User: The target is a SnoaL-like domain-containing protein.

Target sequence: MTETTTRSETPAGHRLGQYVRFWNAPTEQEQLELAAAAFADGVEYRAEIGILSGTQALMDFRNQFVAHLGGAALRLRERPRVHHDRARLRWQILTEDGDGAPFATGTDVLHLDEDGRITSVTAFLDQAPEGFEPAAHH

Starting nanobody, numbered sequentially along the chain: QVQLVESGGGLVQPRGSLRLSCAASGFTSNIYFTSWYRQAPGKEREMVSTISNNGRYRNYSDSVKGRFTISRDNAKNTVYLHMNSLKPEDTAVYYCNALKLQGDPWGQGTQVTVSS

This is the structural model for those sequences.
């Protein structure tokens, strides 16, 4: 299936497409190009498992995560919702051995600056992967 | 900090077997996946196998499926790679690596040499 989620003609819609492509980009060069286009300097990624600051931290985590799973893709579960300087994306993570079932699903809320760049992402797990326990107190 | 120590490498003949160990110490409760990677001379490092912290998720690269098995013993904080039917192309330094949100802990590696 040829899928695209980047049909928006607005600057915000274009940024959301770059955001999704960033997570799916296989090479460092593509990741850097997409990050420069989509993220503000010092972008903050706040997830239940922790907080990452800056493009390099996001790239490092993204690459390690994908490597440990032997490949992974992020796909939107529905059309993004955008208003003013906020965007909401509902996503799923798919792996090659997942048989089409998502490894995890979640929701990202993005904050955009006046240039349309992403300044922060707040990420929630909607469905945690099997075998995963968030790093909570033990 | 998490520290990972690999062991179990050595020289082995083709079709032989080895068991590699990856012992973890430190704040191990924050490890979500542990993977074995390998790097042969002149080649890029490649993922070999991955196991989740509770052992239910396991993955293998196509080059080792059916020959290698990953397992873990949580009482010892140790992940094992059982390598069977070894081939000369399995010759490499084997590394374990743990996925944490921040940090990228790697072991120092253990050499596996499969001679002809």
């Amino acid at each position: 299936m040829t899928e695209t989620t980047t049909r928006s003609e607005t600057p915000a819609g274009h940024r959301l497409g770059q955001y999704v492509r960033f997570w799916n980009a296989p090479t460092e060069q593509e990741q850097l190009e997409l990050a420069a286009a989509a993220f503000a300097d010092g972008v903050e990624y706040r997830a239940e498992i922790g907080i990452l600051s800056g493009t390099q931290a996001l790239m490092d985590f993204r690459n390690q995560f994908v490597a440990h799973l032997g490949g992974a893709a992020l796909r939107l579960r529905e059309r993004p919702r955008v208003h003013h300087d906020r965007a909401r994306l509902r996503w799923q993570i798919l792996t090659e051995d997942g048989d089409g079932a998502p490894f995890a699903t979640g929701t990202d809320v993005l904050h955009l600056d006046e240039d349309g760049r992403i300044t922060s992402v707040t990420a929630f797990l909607d469905q945690a992967p099997e075998g995963f326990e968030p790093a909570a107190h033990h | 900090q998490v520290q990972l120590v690999e062991s179990g490498g050595g020289l082995v003949q083709p079709r032989g077997s080895l068991r590699l160990s990856c012992a973890a110490s430190g704040f191990t409760s924050n490890i979500y996946f542990t993977s074995w990677y390998r790097q042969a001379p002149g080649k890029e490092r490649e993922m070999v196998s991955t196991i989740s912290n509770n052992g239910r998720y396991r993955n293998y690269s196509d080059s080792v499926k059916g020959r290698f098995t990953i397992s873990r013993d949580n009482a010892k904080n140790t992940v094992y790679l059982h390598m069977n039917s070894l081939k000369p192309e399995d010759t490499a330094v084997y590394y374990c690596n743990a996925l944490k949100l921040q940090g990228d802990p790697w072991g120092q590696g253990t050499q596996v040499t499969v001679s002809s």

Reply: The structures and binding effects are all computed rather than measured, and may be mistaken.

User: In the binder's CDR3, K100 grazes target F61 and Q64, while L101 rests against target I49, G50, L52 and F61. By your best estimate, does K100Q with L101P strengthen, weaken or preserve binding?

Reply: Preserves it, by this estimate, so the starting design remains the running best. Q100 has no steady contact, P101 only brushes target I49 and L52, and binder N97 loses its hydrogen bond to target H68. The leucine's broad packing appears dispensable, at least in this pairing.

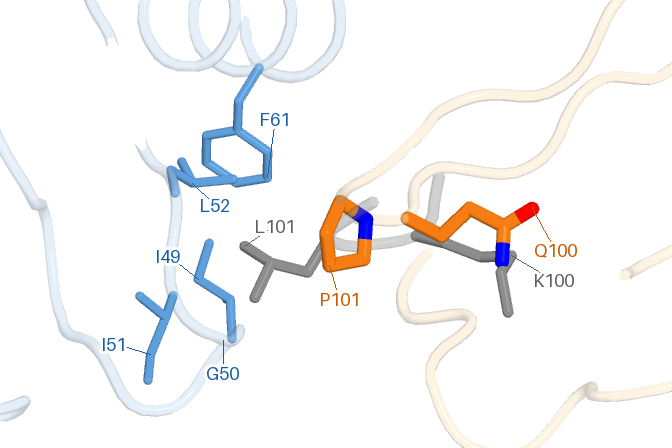
L101P and K100Q with target I49, G50, I51, L52 and F61; old side chains are gray, new ones orange and target residues blue. Only one of the repeated predictions is pictured each time, with dashes for its possible hydrogen bonds; a bond that most other predictions lack is treated as absent in the text.

User: Binder R58 in CDR2 lightly touches target D97, and G103 in CDR3 skims target Q64. Is the R58S, G103F variant a stronger or weaker binder than the running best?

Reply: Weaker, as predicted, and no reliable bound arrangement emerges. A large ring in place of glycine might crowd CDR3, but this step cannot separate the two replacements.

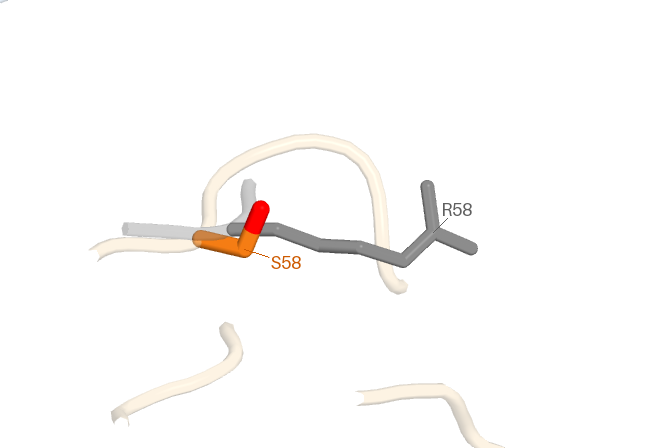
R58S, with no target residue near enough to be drawn.

User: Binder T50 in CDR2 lies against target H68 and hydrogen-bonds to its backbone. Would one anticipate T50V binding less well than the running best?

Reply: Yes, weaker binding is predicted, and the binder's placement becomes uncertain. Valine has nearly threonine's shape but lacks the hydroxyl, so the likely cost is the hydrogen bond to the target helix.

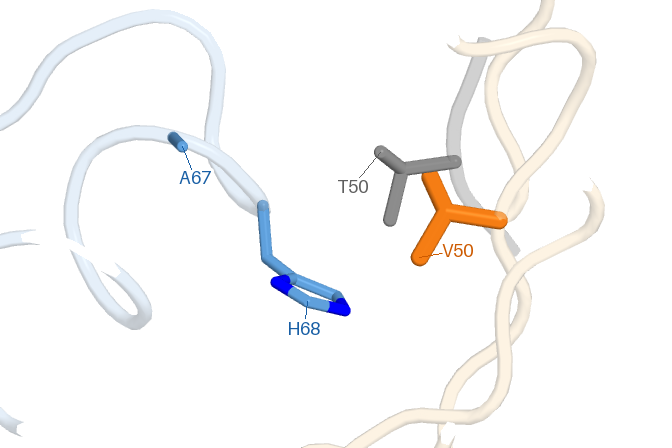
T50V beside target A67 and H68.

User: Binder F33 in CDR1 contacts target H68, L69 and F103, T50 bonds to the target's H68 backbone, and D104 in CDR3 meets target Q64. What would you expect from F33L, T50D and D104N together?

Reply: The expected result is weaker binding, with no dependable structure for the complex. Burying aspartate's charge against the helix backbone could be costly, though any of the three replacements may contribute.

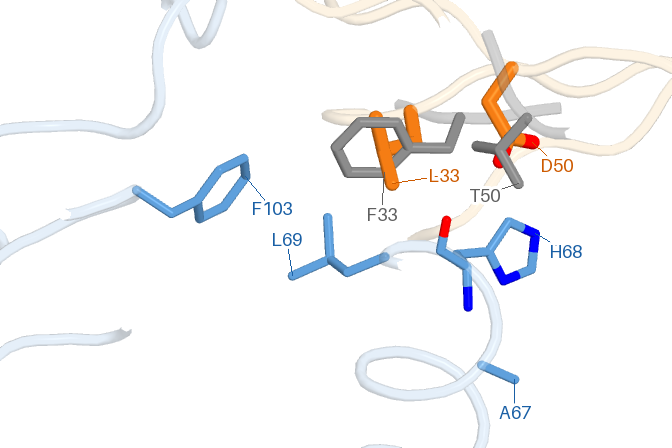
F33L and T50D near target A67, H68, L69 and F103.

User: In the binder's CDR3, Q102 hydrogen-bonds to the backbone of target I51, and G103 grazes target Q64. Say whether Q102W with G103S raises binding.

Reply: It doesn't; it lowers predicted binding and leaves the docking unclear. Bulky tryptophan may be unable to reproduce the amide's bond to the target strand, although its effect is not isolated from the serine's.

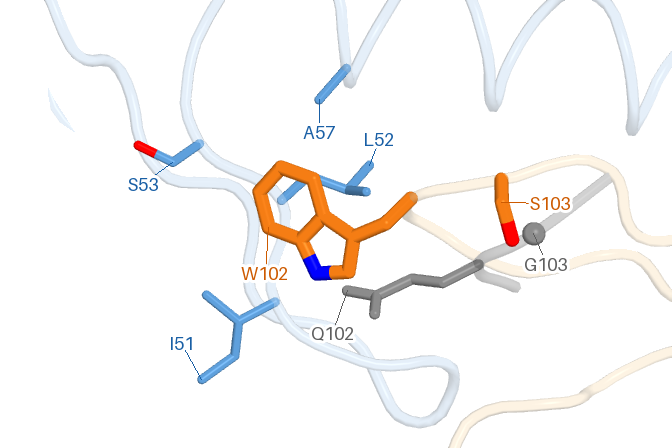
Q102W and G103S with target I51, L52, S53 and A57.

User: Binder T50 and N59 in CDR2 bond to the backbones of target H68 and L69, respectively, while L99 in CDR3 nestles against target Q64, F65 and H68. Could you estimate whether combining T50S, N59T and L99V strengthens, weakens or preserves binding?

Reply: Weakens, by this estimate, and the new contacts cannot be assigned reliably. Each replacement trims bulk or reach from a side chain facing the same target helix, so together they plausibly loosen the fit.

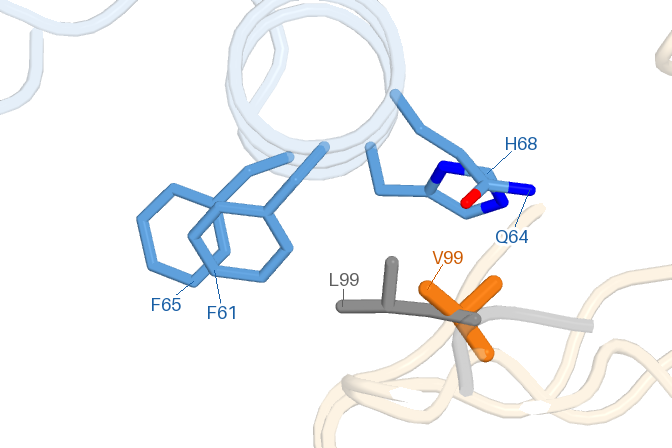
L99V facing target F61, Q64, F65 and H68.

User: In the binder's CDR1, Y32 leans on target F132 and F33 on target H68, L69 and F103; binder R58 just reaches target D97. Is the Y32L, F33G, R58P variant stronger or weaker than the running best?

Reply: Weaker in the prediction, with no settled binding geometry. Losing two aromatic rings removes packing surface, and proline could distort the CDR2 strand, but their shares are unknown.

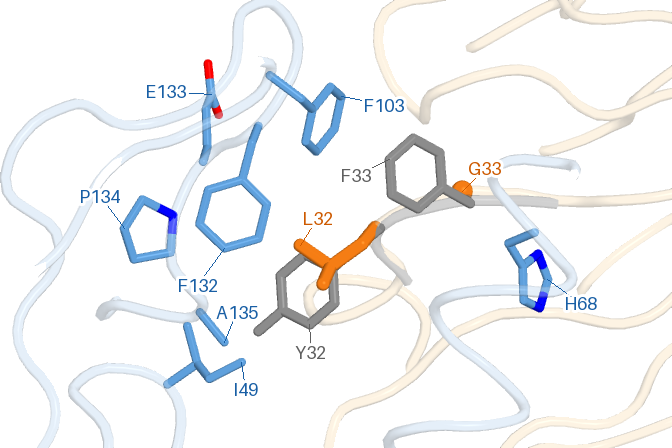
Y32L and F33G laid onto the earlier design's pose, with target residues including I49, H68, F103 and F132.

User: Binder Y57 in CDR2 contacts target L69, and L99 contacts target Q64, F65 and H68. Would one anticipate Y57F with L99I binding less well than the running best?

Reply: Yes, weaker binding is predicted, without a trustworthy pose. Both replacements look conservative, yet isoleucine branches closer to the backbone and may fit the helix poorly. Losing the tyrosine hydroxyl could also matter.

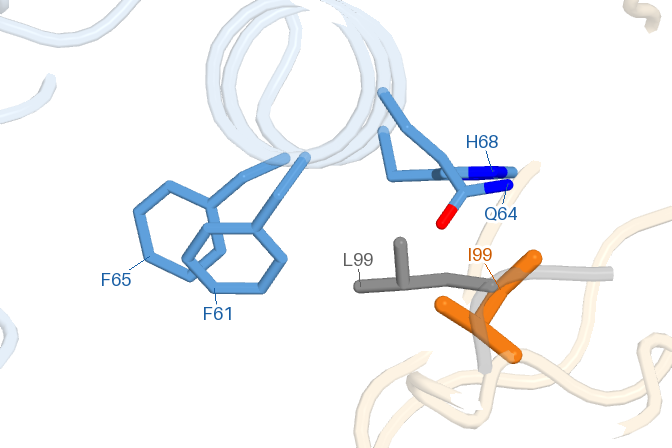
L99I against target F61, Q64, F65 and H68.

User: Binder S52 in CDR2 brushes target G131, and L101 sits on target I49, G50, L52 and F61. What would you expect from S52H with L101I?

Reply: Weaker binding is expected, and the complex is no longer modelled with confidence. Histidine may be too large beside the target loop, or isoleucine's branching may suit CDR3 poorly.

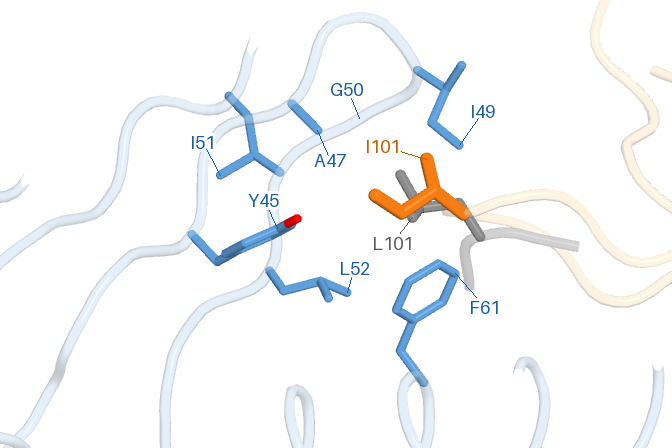
L101I among target residues including I49, G50, L52 and F61.

User: Binder F33 packs against target H68, L69 and F103. Say whether F33L alone raises binding.

Reply: It does, according to the prediction, and F33L joins the running best. L33 keeps only the packing against target L69, so the contacts don't explain the gain; perhaps a smaller hydrophobic side chain lets its neighbours settle. This suggests that the earlier loss with F33L involved T50D, D104N or the combination.

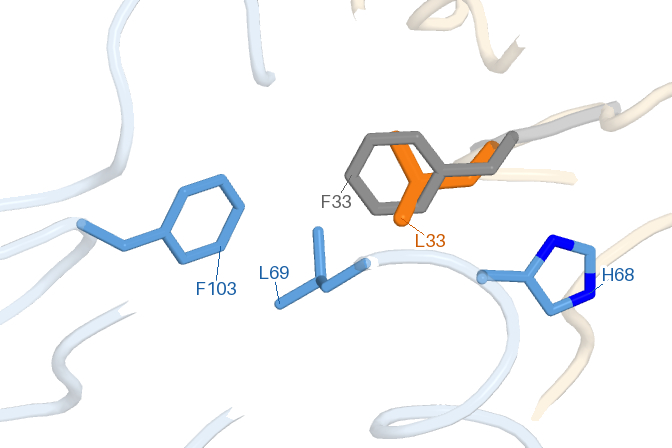
F33L beside target H68, L69 and F103.

User: Binder L101 now touches target I49, G50, I51, L52 and F61. What is your best estimate of whether L101P strengthens, weakens or preserves binding?

Reply: Strengthens, by this estimate, and it is carried forward with F33L. P101 covers a smaller patch, target I49 and G50. Proline restricts the backbone and may hold CDR3 in a useful shape. Any such benefit seems to depend on context, since none appears with K100Q in the starting design.

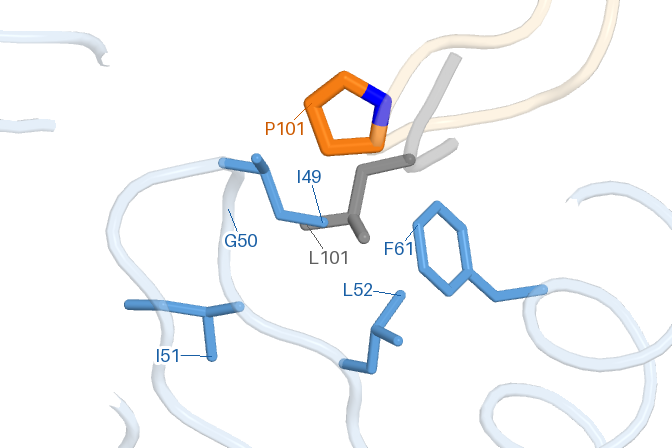
L101P with target I49, G50, I51, L52 and F61.

User: Binder Y32 now packs against target I49 and F132 and hydrogen-bonds to the I49 backbone. Is Y32G a stronger or weaker binder than the running best?

Reply: Far weaker, by prediction, with no convincing placement on the target. Glycine removes both ring and hydroxyl and makes CDR1 more flexible. The tyrosine probably serves as a bridge between two target loops.

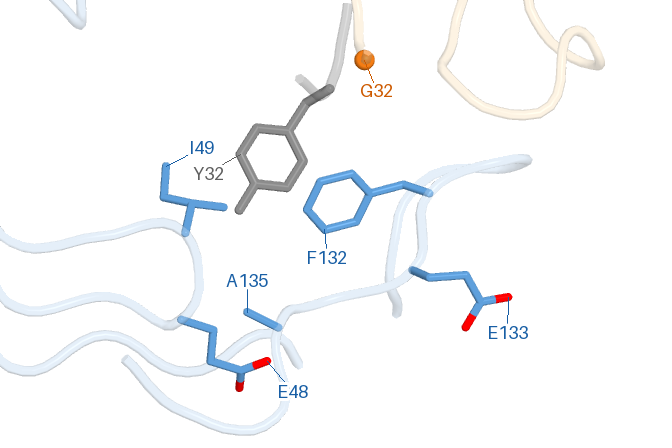
Y32G laid onto the earlier design's pose, near target E48, I49, F132, E133 and A135.

User: Binder T34 in CDR1 makes only glancing contact with target H68, as K100 does with target F61. Would one anticipate T34L with K100Q binding less well than the running best?

Reply: No; better binding is predicted, and both replacements are kept. L34 still only skims target H68, and Q100 brushes target Q64. These contacts don't account for the gain, which might come from packing within the nanobody or from removing a positive charge.

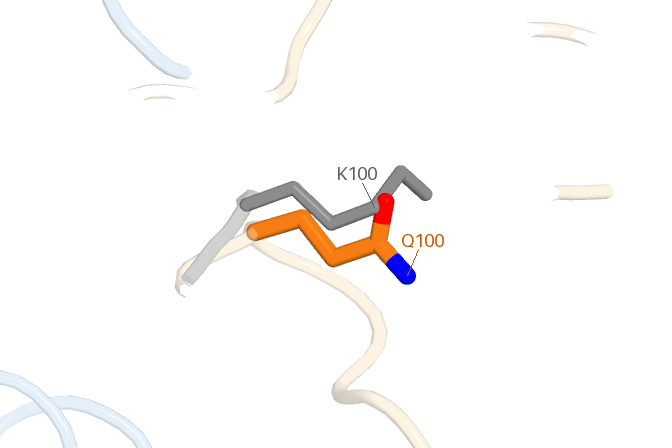
K100Q, with no target residue close enough to show.

User: Binder Y32 rests on target I49 and F132, Y57 on target L69 and F103, and binder G103 grazes target Q64. What would you expect from Y32T, Y57V and G103T together?

Reply: Much weaker binding is expected, with no reliable pose. Small branched side chains probably cannot span the gaps that the tyrosines fill. That agrees with Y32G, though this step isolates none of its replacements.

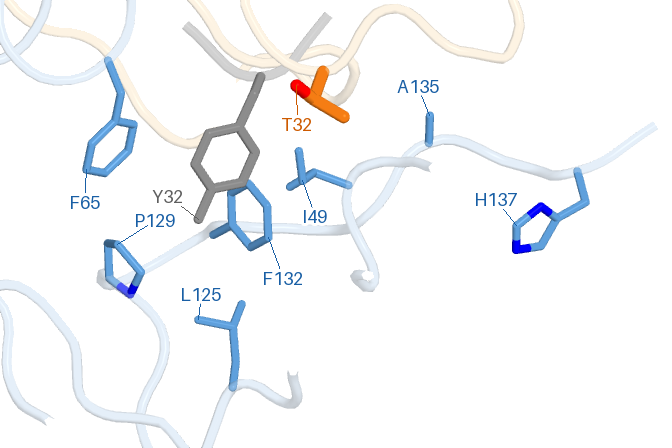
Y32T with target residues including I49, F65, L125 and F132.

User: Binder I31 in CDR1 and Q102 have no persistent target contact in the running best, and G103 skims target Q64. Say whether combining I31M, Q102N and G103S raises binding.

Reply: It does, as modelled, and all three enter the running best. M31 reaches target E48, L125 and F132, N102 hydrogen-bonds to the backbone of target I51, and S103 still only grazes Q64. Binder D104 regains packing against target Q64, while binder N54 loses it against target E133. Methionine's flexible reach and the shorter amide's bond are plausible contributors, but neither can be credited alone.

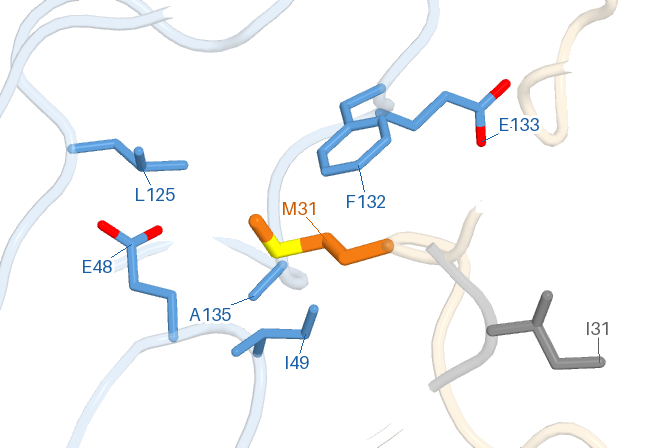
I31M, with the old binder laid onto the new pose, near target residues including E48, L125 and F132.

User: Binder Y57 contacts target L69 and F103. Binder L99 lies against target F61, Q64, F65 and H68, and its backbone hydrogen-bonds to H68. Could you estimate whether Y57V with L99Q strengthens, weakens or preserves binding?

Reply: Weakens it greatly, by this estimate, leaving the bound geometry unresolved. Glutamine brings a polar amide to a largely aromatic patch, and valine lacks tyrosine's reach. Either or both could be responsible.

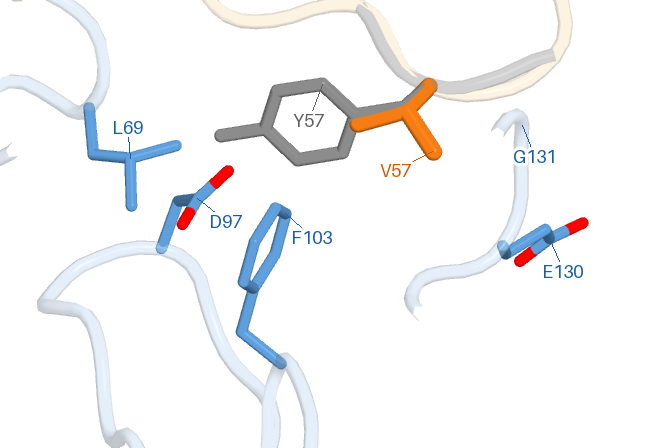
Y57V laid onto the earlier design's pose, with target L69, D97, F103, E130 and G131.

User: Binder M31 touches target E48, L125 and F132, while N54 in CDR2 sits against target G131 and bonds to its backbone. Is the M31L, N54A variant stronger or weaker than the running best?

Reply: Weaker, the prediction says. L31 makes no lasting contact, and binder L33 loses its packing against target F132. A54 still meets target G131, with a hydrogen bond between their backbones. Binder N53 gains a bond to the backbone of target E133, and binder R56 gains contact with G131. The lost packing around F132 may outweigh these gains, though N54A could share the blame.

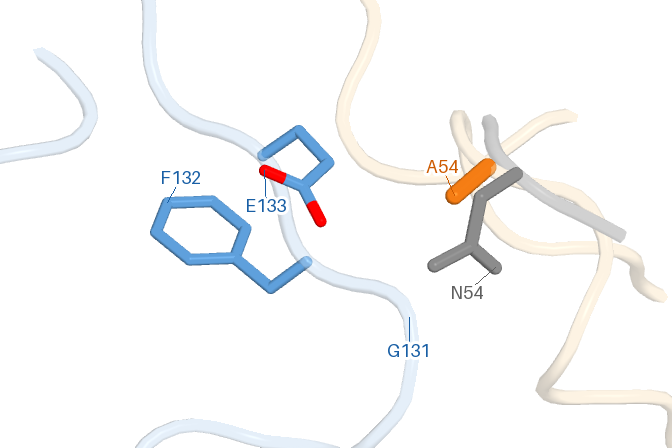
N54A beside target G131, F132 and E133.

User: Which design is best overall?

Reply: The one carrying I31M, F33L, T34L, K100Q, L101P, Q102N and G103S. It is predicted to bind far better than the starting design, and its interface is modelled with confidence.

Its sequence: QVQLVESGGGLVQPRGSLRLSCAASGFTSNMYLLSWYRQAPGKEREMVSTISNNGRYRNYSDSVKGRFTISRDNAKNTVYLHMNSLKPEDTAVYYCNALQPNSDPWGQGTQVTVSS

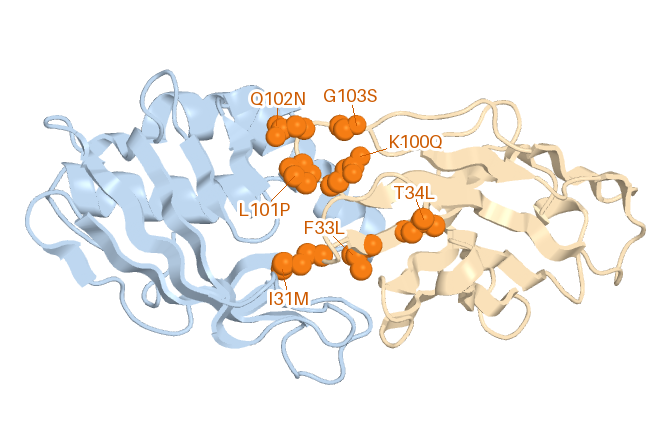
The whole final complex, with the target pale blue, the binder pale orange and side chains that differ from the start as orange spheres.

User: What does this target want from a binder?

Reply: The predictions favor a combined polar and hydrophobic grip on the helix around target H68. Binder S35 and N97 hydrogen-bond to that histidine, T50 and framework Y37 to its backbone, and N59 to the backbone of target L69. Of these, the T50 hydroxyl has the most direct support. Alongside them, the favored packing uses leucine at binder position 99 against target F61 and F65, tyrosine at 57 against target L69 and F103, and leucine rather than phenylalanine at 33.

Around target I49 and F132, they favor keeping binder Y32, with a long, flexible methionine at 31, while small polar S52 and N54 bond to the backbone of target G131. In CDR3, they favor proline at 101 against target I49 and G50, and an amide at 102 to meet the backbone of target I51.

They argue most directly against stripping away the binder's Y32 side chain or T50 hydroxyl. With less certainty, because these replacements come in groups, they also favor avoiding charge at binder position 50, bulky rings at 52, 102 or 103, valine at 57, and polar or beta-branched side chains at 99.